# Side-chain substitutions in a nanobody against an S4 domain protein

The target, from an RNA-binding S4 domain-containing protein of an unclassified Sphingorhabdus: MRIDKLLFFLRFAKSRTLAQNWAETGHIRVNGRRVEKGSLPIAIGDVITLPIGDAVVSFKLLSMPIRRGPANEVKLCYQLMA

The starting nanobody: EVQLVESGGGLVQPGGSLRLSCAASGFTRGLNGSAWFRQAPGKEREGVSGIDRSDGSTYYADSVKGRFTISSDNAKNTVYLQMNSLRPEDTAVYYCARAIVIDGDLLDEDEYAYWGKGTLVTVSS

Here is the predicted structure of the unmutated complex.
């Protein structure tokens, strides 16, 4: 799944367009490497890092979300990292 | 894992006050959305109040405006609901809820990933 769609489905981004902009402007890291395209494919087990408000949030992808579902459904797809 | 524990519920007479607390543990950075919901016997759960830490905005259900105040203490990872001028219709189980990002209505249950088990508030003479 593309990183921009993934962030939208997981409710980390309010829109795919916002997530695409974050990726293209260098705000996102995947496995420690800066992302340059919203089209970057993400695999299960990847670690994604992004700014949320004034915090830096990291998570590991555990499964692929099938939709932008309720927060209590989609949270099962990832594990927050300290 | 995120865990939420509510406290401060109890029995209070009409016109009284209670302060509810919701302590978060585990991963708490980046939990920018907080809300209180309540469920009275025989009724659907409803939103009471919400706060978004990212911009400090707050929201209240019409039924509690002017009586209830939501606040947060980021150093303690704790969210509060100050309930004044309590009425019998405020009797309910009160639930704390938290979210990483709020992109819609602060009182929409679908925005909140993490939920406490609830604390009972009874307002009766």
């Amino acid at each position: 799944m593309r990183i921009d769609k993934l962030l939208f489905f997981l409710r980390f981004a309010k829109s795919r367009t916002l997530a695409q902009n974050w990726a293209e402007t260098g705000h996102i890291r995947v496995n420690g490497r800066r992302v340059e395209k919203g089209s970057l494919p993400i695999a299960i087990g990847d670690v994604i890092t992004l700014p949320i408000g004034d915090a830096v949030v990291s998570f590991k992808l555990l499964s692929m979300p099938i939709r932008r579902g309720p927060a209590n459904e989609v949270k099962l797809c990832y594990q927050l990292m300290a | 894992e995120v865990q939420l524990v509510e406290s401060g519920g109890g029995l209070v007479q009409p016109g009284g006050s209670l302060r509810l607390s919701c302590a978060a543990s585990g991963f708490t950075r980046g939990l920018n959305g907080s809300a209180w919901f309540r469920q009275a016997p025989g009724k659907e759960r409803e939103g009471v109040s919400g706060i978004d830490r990212s911009d400090g905005s707050t929201y209240y259900a019409d039924s509690v405006k002017g009586r209830f105040t939501i606040s947060s203490d980021n150093a303690k990872n704790t969210v509060y609901l100050q309930m004044n001028s309590l009425r019998p219709e405020d009797t309910a189980v009160y639930y704390c809820a938290r979210a990483i990002v709020i992109d819609g209505d602060l009182l929409d249950e679908d925005e909140y990933a993490y939920w406490g088990k609830g604390t009972l508030v009874t307002v009766s003479s």

The site on the target combines a hydrophobic patch (Phe12, Ile52, Val57, Tyr78, Leu80), basic loop residues (Arg11, Lys14, Arg68) and, just after Pro70, a helix bearing Ala71, Asn72 and Lys75. The nanobody meets it mainly through CDR3, with some contact from CDR1.

Every structure and every statement about binding here comes from computational prediction, not measurement. Numbering runs sequentially along each chain and follows no antibody scheme. Each mutant carries one nanobody substitution and is compared with the parent sequence, the best design so far.

## Asp103→Pro

What happens when proline replaces an acidic residue in CDR3? The mutant comes out ahead in the prediction and becomes the parent sequence. Asp103 forms salt bridges with target Arg11 and Arg68 and rests against target Lys14, whereas proline only grazes that lysine. Nanobody Ile100 also loses contact with target Ile52. These losses do not explain the gain.

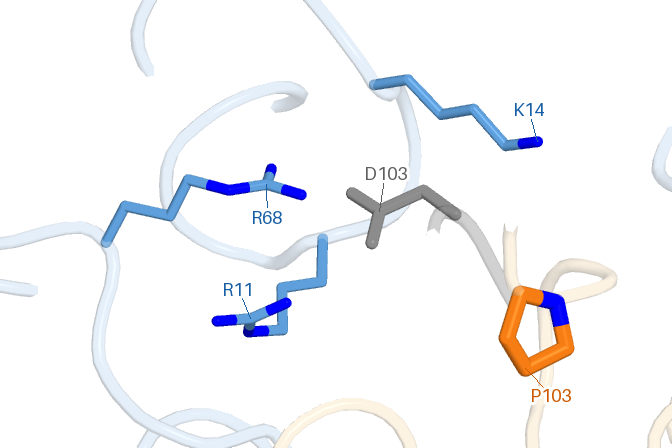
Asp103→Pro, with the old side chain in gray, the new one in orange, and target Arg11, Lys14 and Arg68 in blue. These views use one predicted model apiece and draw its polar contacts as dashes; the description keeps to bonds found in a majority of the models.

## Ala113→Asp

How does aspartate fare beside the target's helix? It is expected to hurt badly. Ala113 nestles against target Ala71 and Lys75, and its backbone hydrogen-bonds to that lysine. With aspartate, the nanobody cannot be placed reliably. Despite the nearby positive charge, the spot may be too tight for a larger side chain.

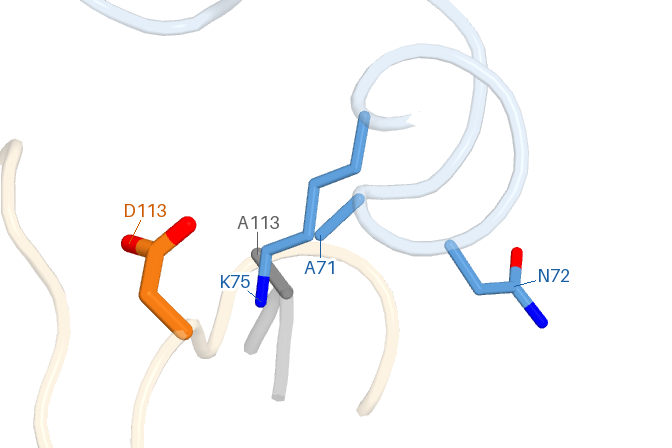
Ala113→Asp beside target Ala71, Asn72 and Lys75.

## Arg29→Asn

Does a shorter, neutral side chain matter here in CDR1? The prediction is about level, and Arg29 stays. Arginine lies against target Ala55, while asparagine hydrogen-bonds to the backbone of target Val56, perhaps trading one modest contact for another.

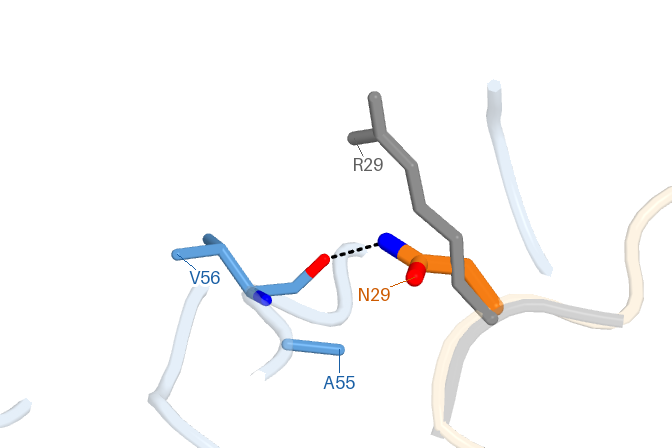
Arg29→Asn with target Ala55 and Val56.

## Ile100→Trp

What does a large aromatic ring do at the hydrophobic patch? This mutant is expected to be a much stronger binder, and Trp100 is carried forward. In the parent sequence, Ile100 touches target Phe12 and Tyr78. Tryptophan spreads across target Phe12, Ile52, Val57 and Leu80 and hydrogen-bonds to Tyr78. The indole probably suits the patch because it offers both a broad nonpolar face and an NH donor.

Neighbouring contacts shift too. Nanobody Phe27 gains target Val57 while leaving Met81 and Ala82, nanobody Val101 trades target Ile52 for Lys14, and the backbone of nanobody Asp110 gains a hydrogen bond to target Arg11.

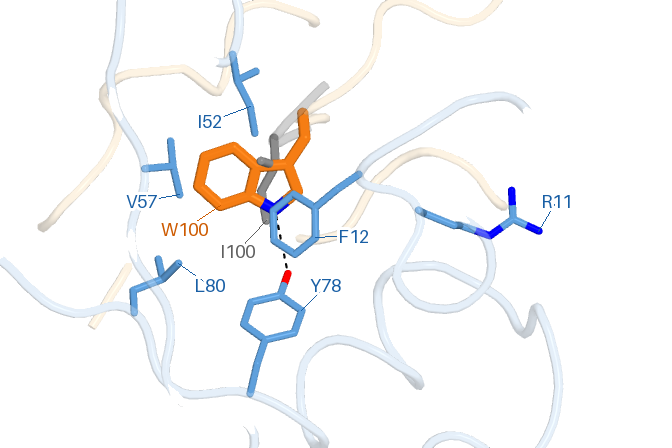
Ile100→Trp among target Arg11, Phe12, Ile52, Val57, Tyr78 and Leu80.

## Tyr112→Asp

What follows from exchanging this CDR3 ring for a small acid? The mutant falls far behind in the prediction. Tyr112 only brushes target Ala71 and Asn72, yet aspartate leaves no dependable model of the complex. Such light contacts cannot account for the drop; the ring may instead support the shape of CDR3.

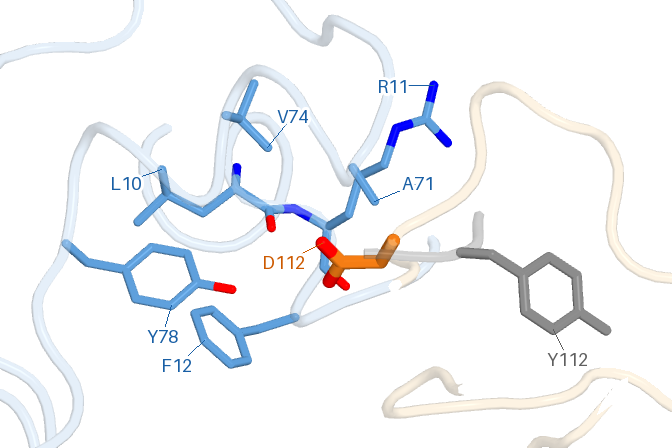
Tyr112→Asp, laid onto the parent's pose, with target Phe12, Ala71, Val74 and Tyr78 among the residues drawn.

## Pro103→Ser

How does serine compare with the proline now at 103? It is expected to help, and Ser103 joins Trp100 in the parent sequence. Where proline skims target Lys14, serine settles against it and hydrogen-bonds to target Arg68. Nanobody Glu111 gives up a salt bridge it had with that arginine. A small, neutral hydroxyl side chain seems to fit well between these basic residues.

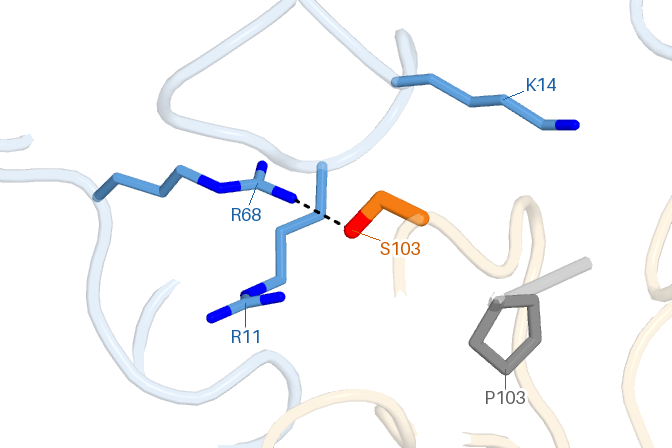
Pro103→Ser near target Arg11, Lys14 and Arg68.

## Ser103→His

And histidine in the same place? It is expected to give a weaker binder, so serine stays. Histidine lies against target Lys14 and Arg68 and hydrogen-bonds to the lysine's backbone, but serine's hydrogen bond to the arginine is gone. The new contacts may not repay that loss and the cost of fitting in a ring.

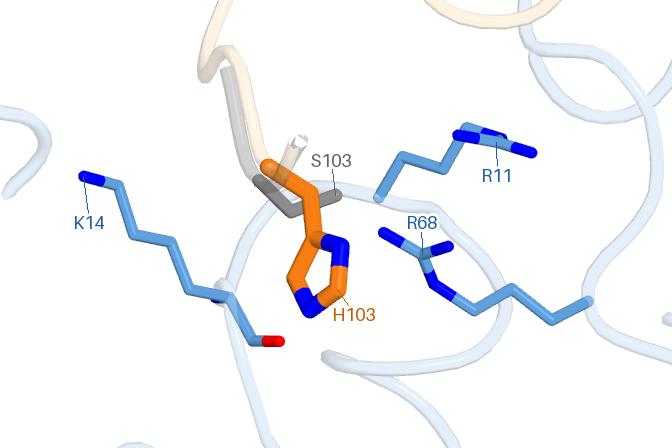
Ser103→His with target Arg11, Lys14 and Arg68.

## Tyr114→Ala

What if the side chain at 114 shrinks to a methyl group? The mutant is expected to be a far weaker binder. Tyr114 lies against target Lys75, whereas alanine makes no lasting contact, and nanobody Ala113 also loses its packing on that lysine. The ring may hold the lysine's long aliphatic chain where both nanobody residues can use it.

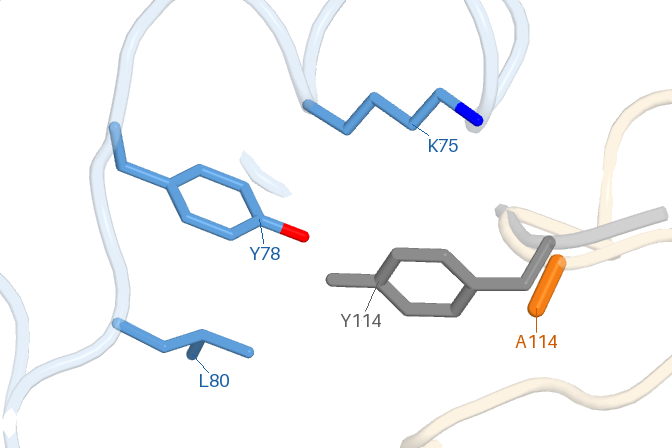
Tyr114→Ala with target Lys75, Tyr78 and Leu80.

## Ala113→Gly

What does removing the methyl group at 113 do? It is expected to hurt. Glycine keeps the backbone hydrogen bond to target Lys75 but loses alanine's packing against target Ala71 and Lys75. Nanobody Val101 gains contact with target Ala13, and nanobody Tyr114 a hydrogen bond to target Tyr78, but these apparently do not offset the missing methyl and a more flexible backbone.

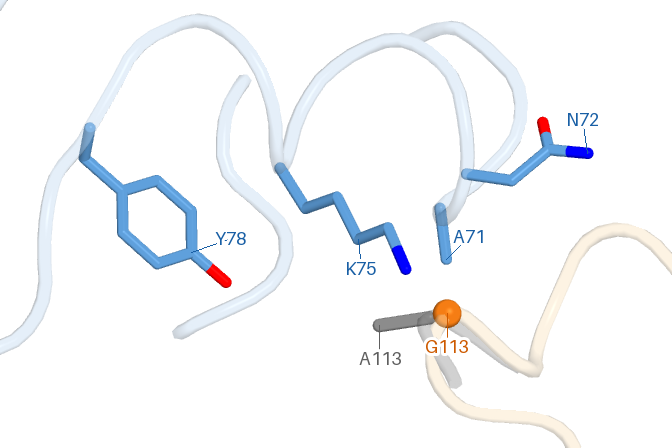
Ala113→Gly beside target Ala71, Asn72, Lys75 and Tyr78.

## Asp110→Glu

Does lengthening this acid change anything? The predicted result is much the same, and Asp110 is retained. Both residues lean on target Pro70 and share a main-chain hydrogen bond with target Ala71. Glutamate forms a salt bridge with target Arg11 in place of a backbone hydrogen bond to it, seemingly an even exchange.

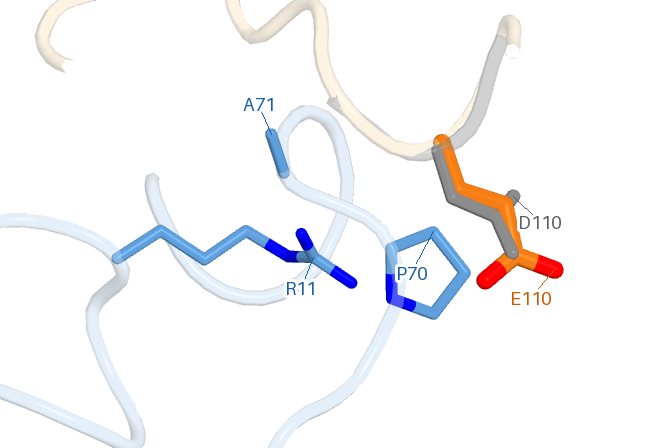
Asp110→Glu with target Arg11, Pro70 and Ala71.

## Glu111→Leu

How does a nonpolar side chain do in place of the next acid? The mutant comes out behind in the prediction. Glu111 makes a salt bridge with target Arg11, while leucine scarcely reaches target Arg11 and Ala71. The hydrogen bond from nanobody Ser103 to target Arg68 also disappears. This basic part of the site probably favors a negative partner at 111.

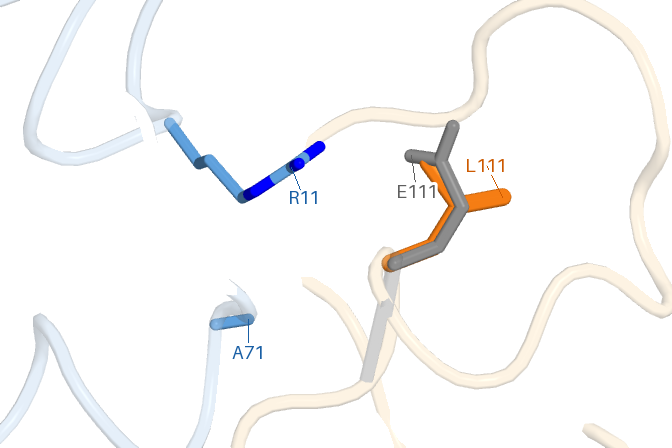
Glu111→Leu near target Arg11 and Ala71.

## Tyr114→Arg

What does arginine bring to position 114? It is expected to hurt severely. Tyrosine's packing against target Lys75 gives way to a positive charge close to that lysine, and nanobody Trp100 loses contact with target Val57. Repulsion plausibly adds to the cost of losing the ring.

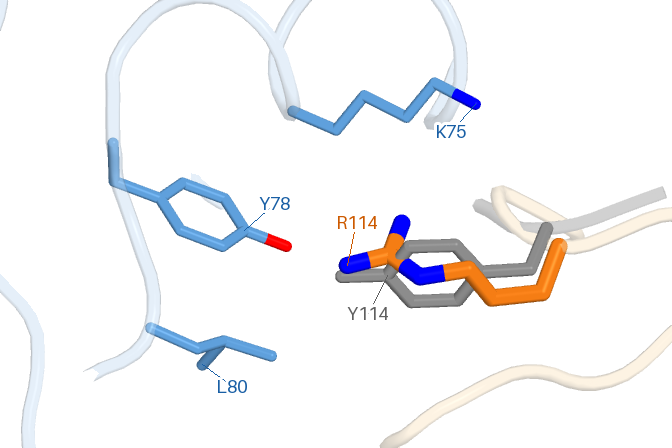
Tyr114→Arg with target Lys75, Tyr78 and Leu80.

## Arg29→Ser

What about serine at 29? The mutant roughly ties with the parent sequence in the prediction and is not kept. Arginine's contact with target Ala55 dwindles to a light touch on target Ala55 and Val57. Together with the asparagine result, this suggests that the side chain here contributes little.

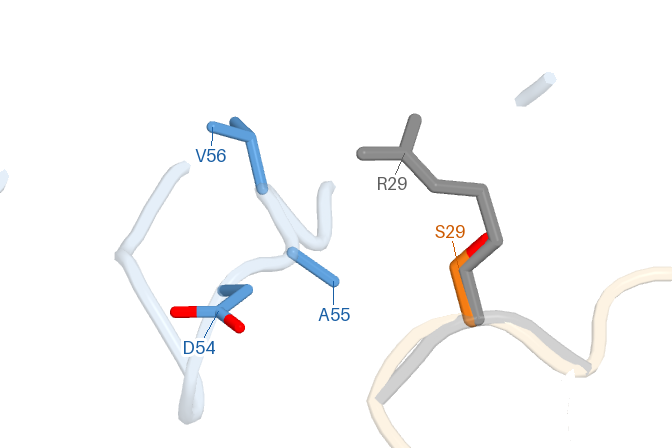
Arg29→Ser beside target Asp54, Ala55 and Val56.

## Tyr112→Asn

How does a neutral amide fare at 112? A much weaker binder is expected. In the current parent sequence, Tyr112 shares a main-chain hydrogen bond with target Asn72; asparagine merely brushes target Ala71 and Asn72. Nanobody Ser103 loses target Lys14 and Arg68, and nanobody Ala113 its packing on target Lys75, although the backbone of nanobody Ile102 gains a hydrogen bond to target Lys14. Such scattered changes suggest that the loop shifts without the ring.

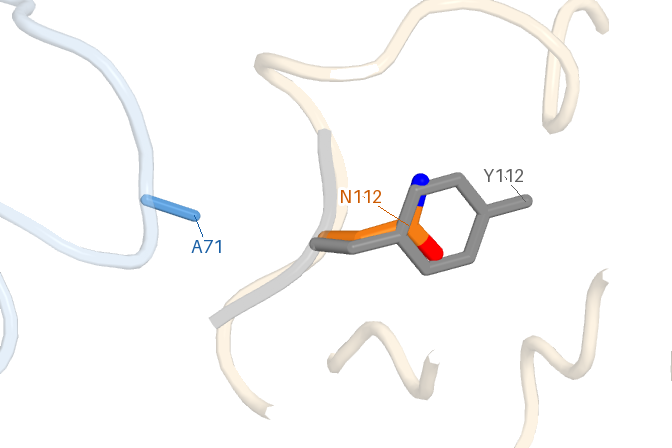
Tyr112→Asn with target Ala71.

## Tyr114→Ile

What happens with a branched hydrophobic residue at 114? The mutant lands far behind in the prediction. Isoleucine hardly reaches target Lys75, on which tyrosine rests, and nanobody Trp100 loses both its contact with target Val57 and its hydrogen bond to target Tyr78. Hydrophobicity alone seems insufficient without a ring's reach and flat face.

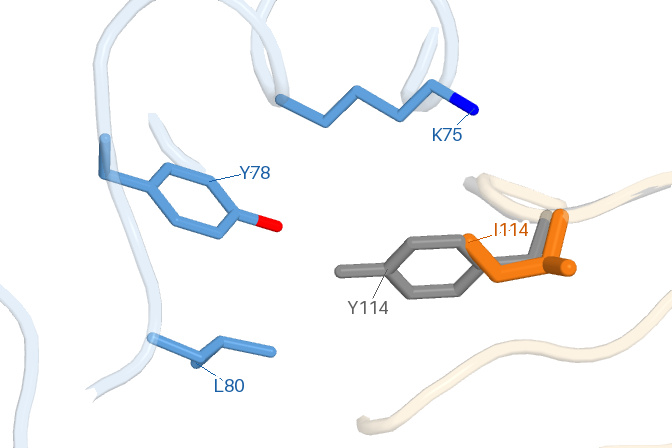
Tyr114→Ile near target Lys75, Tyr78 and Leu80.

## Ala113→Lys

How does lysine do at 113? It is expected to hurt greatly. Alanine's close fit against target Ala71 and Lys75 gives way to a complex with no trustworthy arrangement. Repulsion from target Lys75 may contribute, but aspartate also fares very poorly, so size or the burial of any charge is the likelier shared cause.

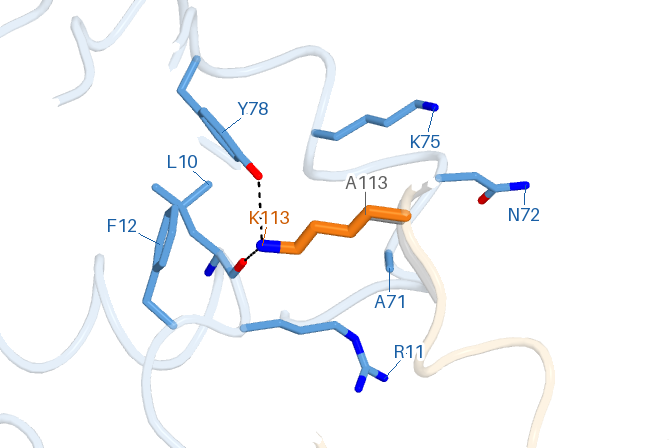
Ala113→Lys with target residues including Phe12, Ala71, Asn72, Lys75 and Tyr78.

## Tyr112→Met

What does a flexible, nonpolar side chain do at 112? The mutant comes out far behind in the prediction. Methionine preserves the main-chain hydrogen bond with target Asn72, so that bond is not enough. Nanobody Ser103 again loses target Lys14 and Arg68, and nanobody Phe27 moves from target Val57 to Ala82. This too fits a role for tyrosine in shaping the loop.

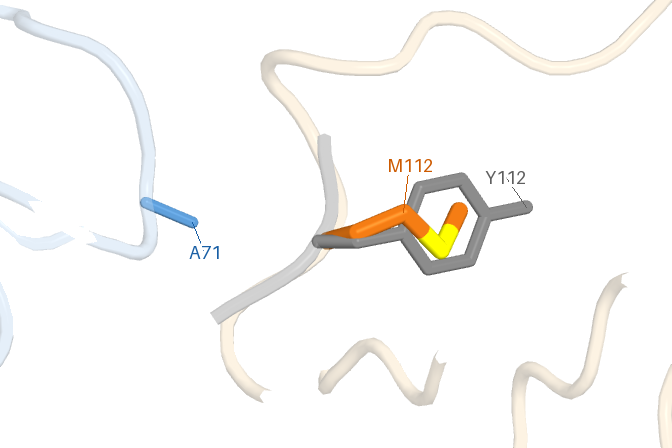
Tyr112→Met beside target Ala71.

## Gly30→Lys

What if this CDR1 glycine acquires a long, charged side chain? The mutant is expected to be a far weaker binder. Both residues only graze target Ile52 and Ala55, while nanobody Ala113 loses its packing on target Lys75. The local contacts offer no explanation, though glycine may permit a backbone shape that lysine disfavors.

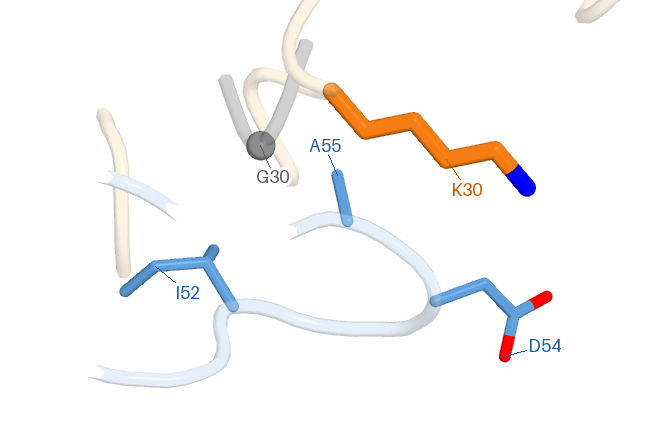
Gly30→Lys with target Ile52, Asp54 and Ala55.

## Tyr114→Phe

Does the hydroxyl at 114 matter? The prediction is essentially unchanged, and tyrosine stays. Phenylalanine rests against target Lys75 as tyrosine does, and nanobody Val101 gains contact with target Ala13. Set beside alanine, arginine and isoleucine, this points to the aromatic ring as the useful feature.

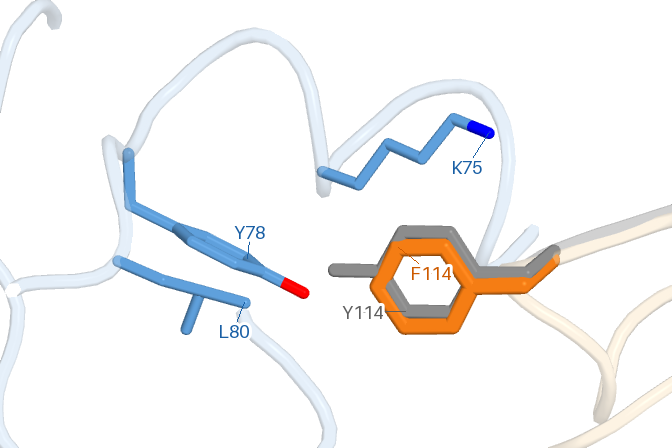
Tyr114→Phe with target Lys75, Tyr78 and Leu80.

## Ile100→Trp with Asp103→Ser

The best design overall carries Trp100 and Ser103, the latter reached by way of proline. It is expected to be a much stronger binder than the starting nanobody, and its interface is modelled with confidence.

Its sequence: EVQLVESGGGLVQPGGSLRLSCAASGFTRGLNGSAWFRQAPGKEREGVSGIDRSDGSTYYADSVKGRFTISSDNAKNTVYLQMNSLRPEDTAVYYCARAWVISGDLLDEDEYAYWGKGTLVTVSS

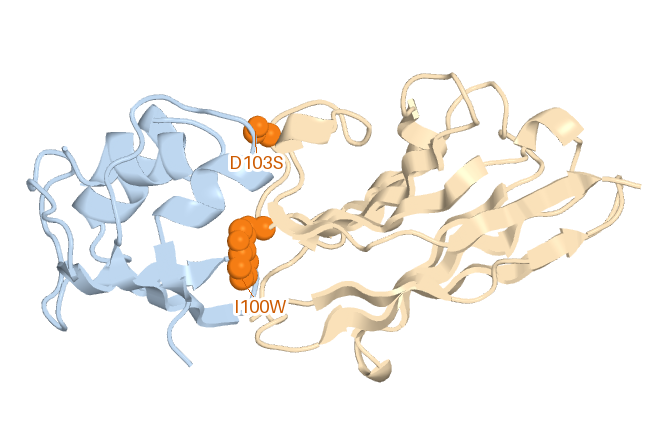
The final complex, with the target in pale blue, the nanobody in pale orange, and its Trp100 and Ser103 side chains as orange spheres.

Against this target, the predictions favor an interface carried by CDR3. Tryptophan at 100 covers the hydrophobic patch and hydrogen-bonds to target Tyr78, flanked by nanobody Phe27 and Val101. Facing the basic loops, they favor a small, neutral serine at 103 and an acidic glutamate at 111, with either acid at 110. Along the helix, they favor tyrosine at 112, alanine at 113, and tyrosine or phenylalanine at 114 against target Lys75. Position 29 accepts arginine, asparagine or serine.

They disfavor aspartate or histidine at 103, leucine at 111 and glycine at 113. The changes most worth avoiding, by these predictions, are a larger, charged side chain at 113, lysine in place of nanobody Gly30, and loss of the aromatic ring at 112 or 114.